Side-chain substitutions in a minibinder for the spore protease YyaC

The target was the spore protease YyaC, represented by a sequence that may cover only one domain of the protein. The binding site was a mostly helical surface where tyrosines lay among lysines and other polar residues.

Target sequence: MDFINIEDKTCYYNFYKSFSKHFNELYDYSSDVIIICIGTDRSTGDSLGPIIGYKLKPLLSSKINLYGTLSEPVHAKNINKILNIIYKEYKHPFIIAIDACLGSLKHVGHISIGKGGIKPGAGVSKDLPVVGNMFVTGIVNISGFMEFMLLQNTRLNTVMKMADIITNGMCKALDNIKFSFKERAFD

Starting design, a minibinder of 67 residues: NNGGLSDDEDREVRSFIFDFIRYQFRGLTADQINRILDQLNREYSLRELLENIGDELIRLVRRILGI

A model of the two together, with the target as the first chain:
């Protein structure tokens, strides 16, 4: 698990390198790449996923499938339905889950990257599935005190900076898949 | 003007900055982006450009484009 401080002068490059490392270690090049951006625009802190989906969708190859945008968000009430659609359509999907979370004070303003899935909505619903083979989370505020208000009081500038960092790094890293696939396909 | 980067790091960093500009300024050709980078690299090392990715780099590119 890596943490990227958005106040670091090289945070864009740091995120790109960390995401690329984890993706290259986990992705087997036979799976369909699926991105699930989790959240809603009902609070600033919870909007990170949908903002990333809005920014990423026009930049991605048509071979990469993205769920979760500002107009069509993925959230607690529909995530099971979305996952059922994905597993019906793809036999072995490789899922990258993107979400905002709350964390410790030292990690506020960090982007976290790691192996395995995340549980949407910081685990507030008992029946929500673990989502993803790989995750990217923005730690948008401290945890443990009136989480709804903390999400509402999160600065939009922080969320937008995280979204820009994540979008640019993922676009660059996922362009490498397109290059590698093209070379193998024509050998 | 590499700012102390190795040759391999230099190529990777330039490629990253190139793609950042390409994603932020849709419609520019590769030739236009390379000319922008060459102009910026006369005043800033690649490391300095890397450290200013985001709003600052966008502002610098806009100045070159006159927008």
């Amino acid at each position: 698990m890596d943490f990227i401080n958005i106040e670091d002068k090289t945070c864009y490059y740091n995120f790109y390198k960390s995401f690329s490392k984890h993706f290259n270690e986990l992705y087997d090049y036979s799976s369909d790449v699926i991105i699930i951006c989790i959240g809603t625009d009902r609070s600033t802190g919870d909007s990170l996923g949908p903002i990333i989906g809005y920014k990423l969708k026009p930049l991605l190859s048509s071979k990469i499938n993205l769920y979760g945008t500002l107009s069509e968000p993925v959230h607690a009430k529909n995530i099971n339905k979305i996952l059922n659609i994905i597993y019906k359509e793809y036999k072995h999907p490789f899922i990258i889950a993107i979400d905002a979370c709350l964390g410790s004070l030292k990690h506020v303003g960090h982007i976290s990257i790691g192996k395995g899935g995340i549980k949407p909505g910081a685990g507030v619903s008992k029946d929500l599935p673990v989502v993803g083979n790989m995750f990217v989370t923005g730690i948008v505020n401290i945890s443990g005190f009136m989480e709804f208000m903390l999400l509402q009081n999160t600065r939009l500038n922080t969320v937008m900076k995280m979204a820009d960092i994540i979008t640019n790094g993922m676009c660059k890293a996922l362009d490498n898949i397109k290059f590698s696939f093209k070379e193998r396909a024509f050998d | 003007n590499n700012g102390g980067l190795s040759d391999d790091e230099d190529r990777e960093v330039r490629s990253f900055i190139f793609d950042f500009i390409r994603y932020q300024f849709r419609g520019l050709t590769a030739d236009q982006i390379n000319r922008i980078l060459d102009q910026l690299n006369r005043e800033y090392s690649l490391r300095e450009l890397l450290e200013n990715i985001g709003d600052e780099l966008i502002r610098l590119v806009r100045r070159i484009l006159g927008i």

One part of the site comprised the target's loop residues K9 and T10 and its helical residues Y12, Y13, Y16 and K17. Another helical stretch supplied N168, C171, K172 and D175. The binder's first helix spanned both parts, while its third helix and the adjoining loop met the region from K9 to Y13.

All structures and binding effects described here were computed, and none was measured in an experiment. Each round applied one or two substitutions to the baseline, meaning the best design so far, and compared the variant with it.

1. The first round combined E12->D and F16->L in the binder's first helix. E12 had formed a salt bridge with target K17 and a hydrogen bond with Y13, while F16 had nestled among target Y12, Y13, Y16 and K172. The variant was predicted to bind far worse, and the starting design remained the baseline. The model could not place the variant reliably. Aspartate has less reach than glutamate, and leucine lacks the broad face of an aromatic ring, so either change could have been responsible.

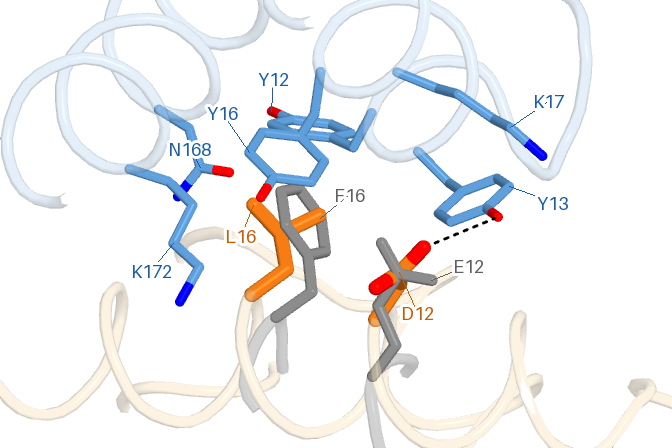
Binder substitutions E12->D and F16->L beside target Y12, Y13, Y16, K17, N168 and K172, with old side chains in gray, new ones in orange and target residues in blue. Here and below, any dashes link polar atoms that lie close in one sampled model; the description keeps to bonds found in a majority of the models.

2. L50->W and E51->W put two tryptophans in the third helix. Binder L50 had rested against target T10 and Y13, and E51 against K9. By the model, this variant was much less likely to bind, and it was set aside. No dependable binding geometry emerged. Two large rings may have crowded this edge of the site, although their separate effects were unknown.

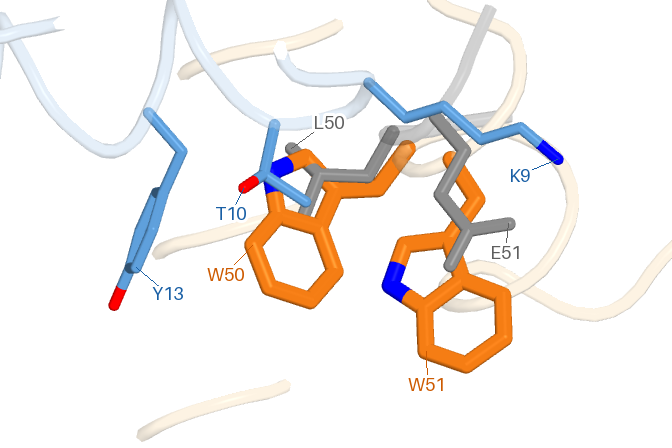
L50->W and E51->W in the binder, with target K9, T10 and Y13.

3. G54->Y replaced a binder loop glycine that had only grazed target Y12. The substitution was predicted to weaken binding and was not kept. The variant's position on the target was uncertain. Glycine fits tight spaces and permits unusual backbone angles, and the loop may have needed either property.

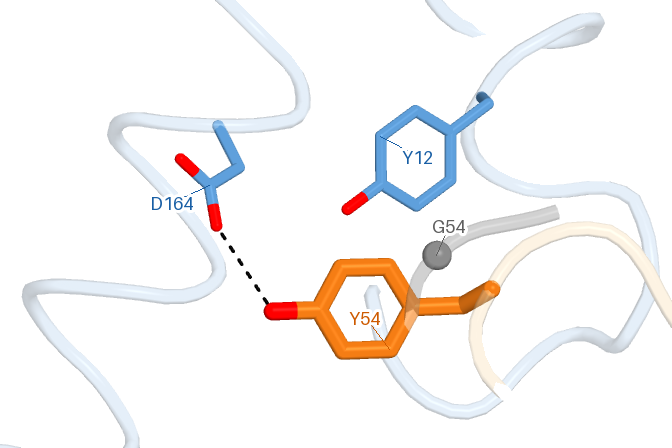
The binder's G54->Y substitution near target Y12 and D164.

4. S15->Q and Q24->V were made together in the first helix. S15 had formed a hydrogen bond with target K172, whereas Q24 had made only marginal contact with N168. The pair was far inferior by the score, leaving the baseline unchanged. The model found no convincing arrangement of the complex. Glutamine may have been too long to reproduce the serine's bond, or the beta-branched valine may have destabilized the helix.

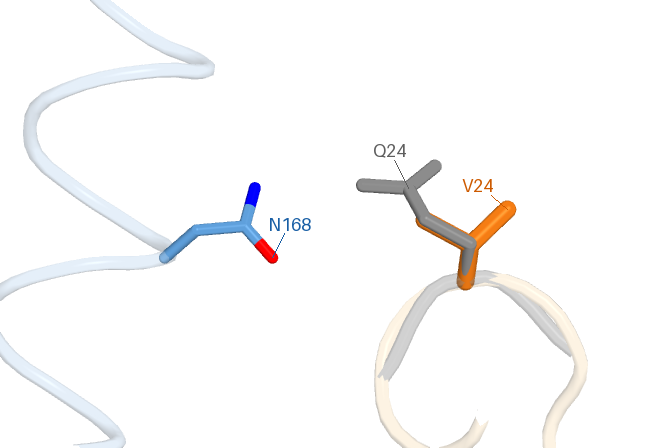
Q24->V beside target N168, with the variant superimposed on the baseline's pose.

5. I53->V removed one carbon from a binder loop residue that lay against target Y12. This was predicted to strengthen binding greatly, and the variant became the baseline. Valine still touched Y12, so the gain involved no new partner at this position. The smaller side chain perhaps let the loop settle more comfortably against the ring while preserving a hydrophobic contact.

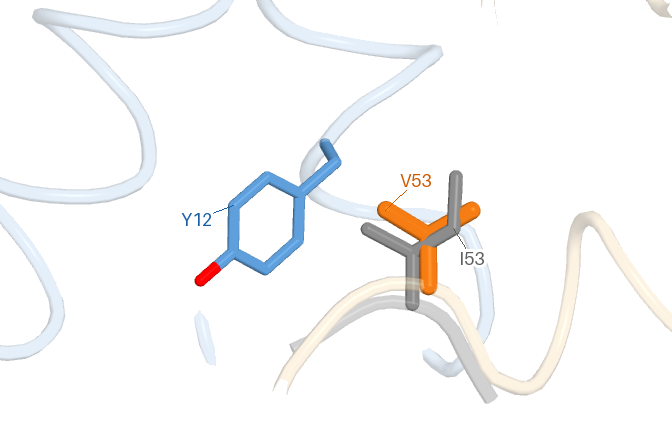
I53->V in the binder loop, next to target Y12.

6. With V53 in place, L50->V shortened the binder leucine that contacted target T10 and Y13. The variant was predicted to bind worse, so leucine stayed. Valine reached Y13 but no longer T10. Its smaller hydrophobic surface and lower preference for helices were both plausible causes.

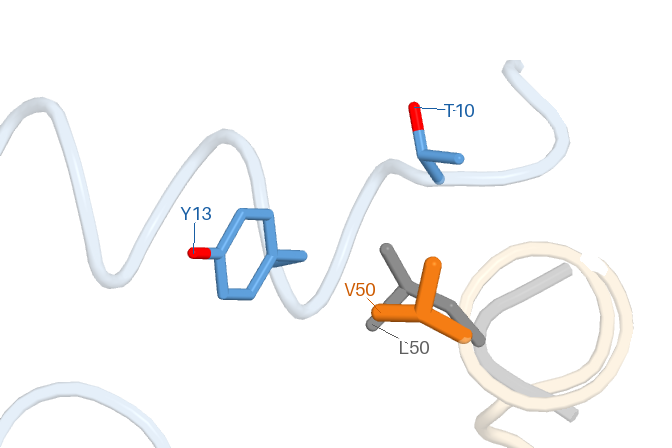
Binder substitution L50->V, shown with target T10 and Y13.

7. Y23->R exchanged a ring in the first helix for a flexible, positively charged chain. The tyrosine had lain against target N168, C171 and K172, with hydrogen bonds to D175 and to the backbone of C171 and K172. The change was predicted to be highly damaging and was dropped. Arginine touched C171 and formed hydrogen bonds with the side chain and backbone of N168, but the original bonds disappeared, as did a contact between binder R26 and target L59. The new bonds apparently could not replace the combined fit of ring and hydroxyl.

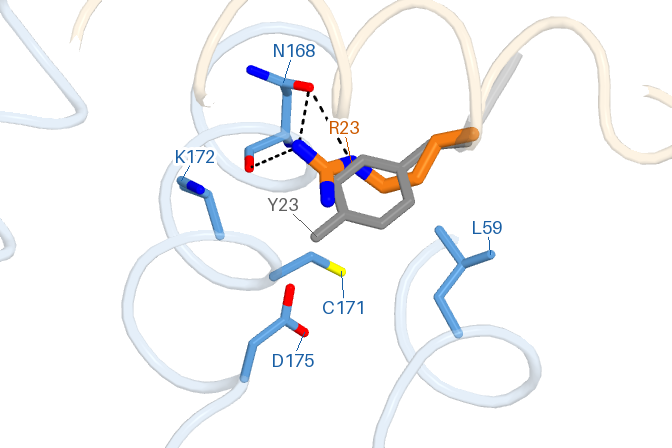
Y23->R in the binder, among target L59, N168, C171, K172 and D175.

8. This round paired R26->M in a loop with L50->Y in the third helix. Binder R26 had leaned on target L59, and L50 on T10 and Y13. The model rated the variant much less likely to bind, and neither substitution was retained. Both new residues kept the same partners, but binder E51 lost contact with target K9. The bulky tyrosine may have displaced its neighbor, though removal of the arginine's charge could also have mattered.

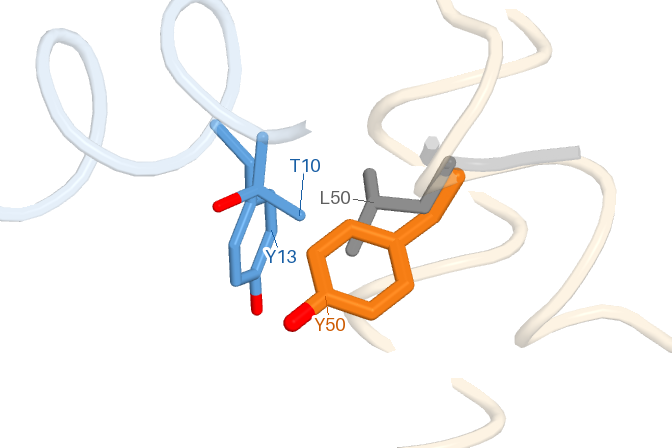
The binder's L50->Y substitution beside target T10 and Y13.

9. Y23->W placed a larger aromatic group where the binder's tyrosine had engaged target N168, C171, K172 and D175. The result was inferior by the score, and tyrosine was kept. Tryptophan made contact with target L59 and C171 but formed none of the former hydrogen bonds. This suggested that aromatic bulk alone was insufficient and that the tyrosine's polar interactions counted.

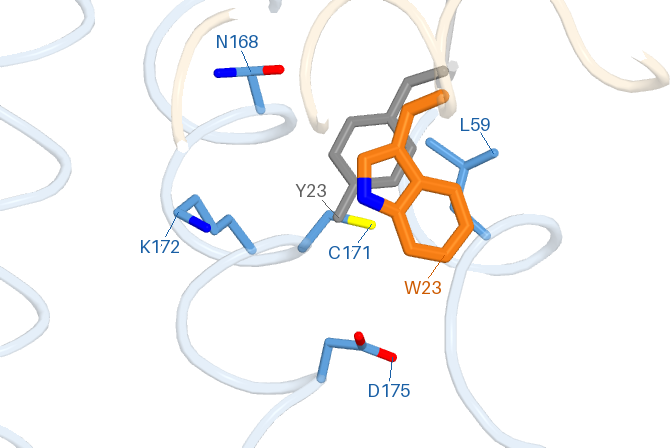
Y23->W in the binder, with target L59, N168, C171, K172 and D175.

10. N52->R altered a third-helix residue that had no persistent contact with the target. The substitution was predicted to be advantageous and joined V53 in the baseline. Arginine found no lasting partner on the target either, so the contacts did not explain the gain. One possibility was that arginine, which favors helices more than asparagine does, steadied the binder's fold.

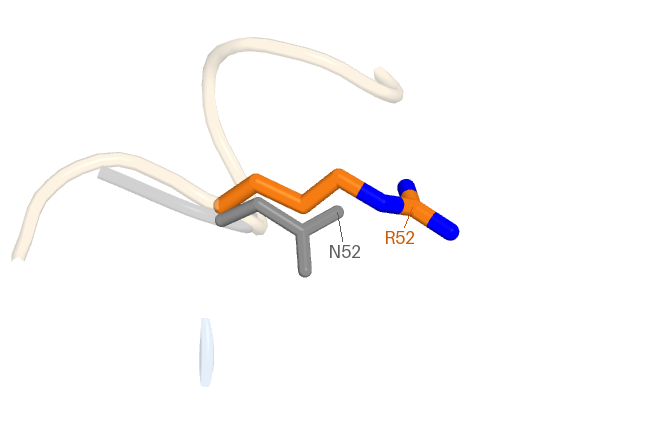
A close view of N52->R in the binder.

11. R22->D reversed the charge of a first-helix residue that had formed a salt bridge with target D175. It was predicted to weaken binding severely and was discarded. Aspartate made no stable contact with the target. In addition, binder Y23 lost its hydrogen bond to the K172 backbone, and binder R26 parted from target L59. Replacing attraction with probable repulsion may have shifted this end of the helix. Binder D19 no longer sat near the like charge of D175, but any relief was evidently too small to compensate.

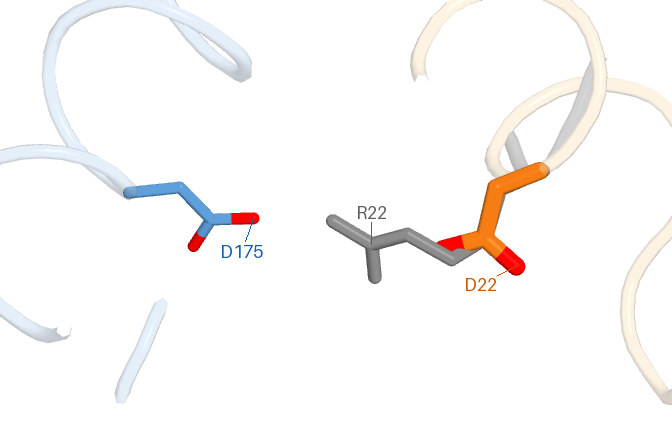
Binder substitution R22->D and target D175.

12. Y23->R was tried again, now on the baseline containing R52. Here the tyrosine had touched target C171 and K172 and formed hydrogen bonds with D175 and the K172 backbone. The variant was predicted to bind worse, and the baseline stood. Arginine again bonded to N168 and this time touched both C171 and K172, yet the D175 bond and the contact of binder R26 with target L59 were lost. Every replacement tried for Y23 had given up the D175 bond, which pointed to a role for the tyrosine hydroxyl.

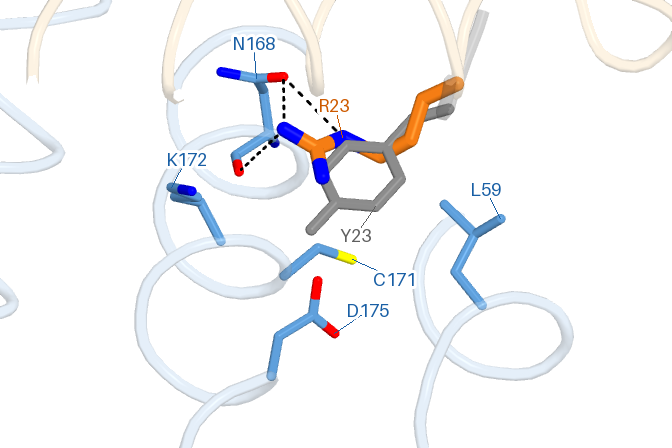
The binder's Y23->R substitution, drawn with target L59, N168, C171, K172 and D175.

13. D10->A and F18->H changed two first-helix residues, neither of which had consistently touched the target. By the model, the variant was more likely to bind, and both substitutions entered the baseline. The new residues also lacked regular target contacts, leaving the cause unclear. Alanine might have stabilized the helix, or histidine might have suited an exposed position better than phenylalanine, but neither was tested alone.

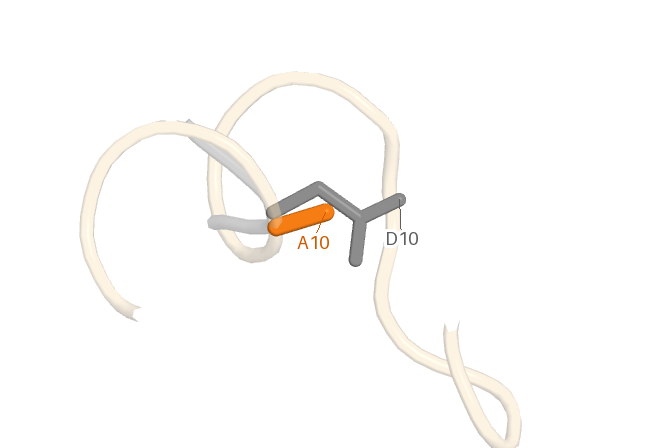
A close view of D10->A in the binder.

14. L50->I substituted an isomer for the binder leucine that met target T10 and Y13. The change was predicted to be tolerated, with no clear gain or loss, so the baseline kept leucine. Isoleucine retained only Y13, while binder F16 gained contact with target K172. Because valine had also lost T10 and had fared worse, albeit on an earlier baseline, side-chain volume probably mattered more than that particular contact.

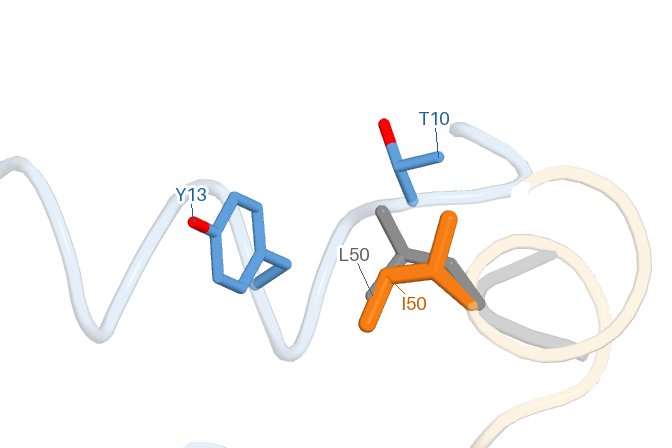
L50->I in the binder, next to target T10 and Y13.

15. D19->T removed a negative charge from the first helix. The aspartate had lain against target K172 and formed a salt bridge with it, while also sitting near the negatively charged D175. The substitution was predicted to weaken binding and was not adopted. Threonine still touched K172 and formed a hydrogen bond with it, but binder Y23 lost both its packing and its backbone hydrogen bond to that lysine. The salt bridge seemed to be worth more than the nearby repulsion cost.

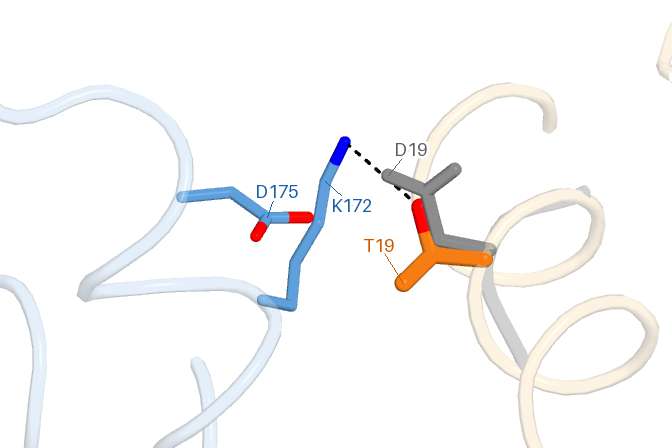
Binder substitution D19->T beside target K172 and D175.

The best design overall was the baseline established in round 13. It carried D10->A, F18->H, N52->R and I53->V, and it was predicted to bind far better than the starting design, with a confidently modelled interface.

Final sequence: NNGGLSDDEAREVRSFIHDFIRYQFRGLTADQINRILDQLNREYSLRELLERVGDELIRLVRRILGI

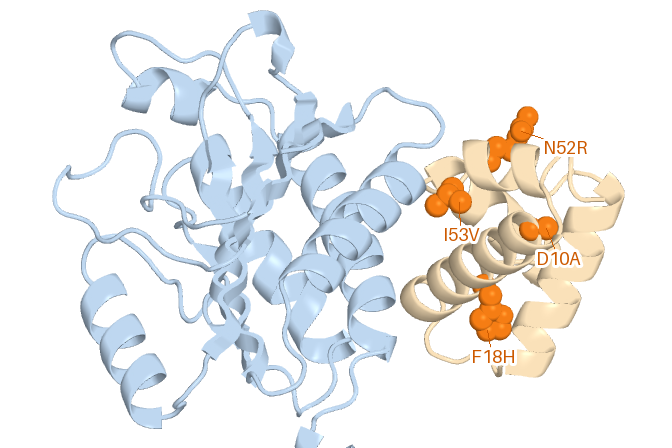
The whole final complex, with the target in pale blue, the binder in pale orange and the side chains that differ from the start as orange spheres.

The predictions favored a binder whose first helix presented aromatic residues flanked by complementary polar groups. Binder F16 lay among target Y12, Y13 and Y16, with F20 against Y12 and N168 and V13 against Y13. Tyrosine was preferred to arginine or tryptophan at position 23, where it combined packing on target C171 and K172 with a hydrogen bond to D175. Aspartate at 19 and arginine at 22 matched the charges of target K172 and D175. Binder E12 and S15 added polar links to target K17 and K172, although they, like F16, were changed only in pairs.

Elsewhere in the binder, the model favored modest hydrophobic side chains: valine at 53 against target Y12, and leucine or isoleucine at 50 against Y13. Binder R26 and E51 completed the interface at target L59 and K9. Away from the interface, R52 and the combination of A10 with H18 also improved predicted binding. The predictions argued against threonine at 19, a negative charge at 22, valine at 50 and tyrosine in place of G54, and, on the weaker evidence of paired substitutions, against large aromatic residues at 50 and 51.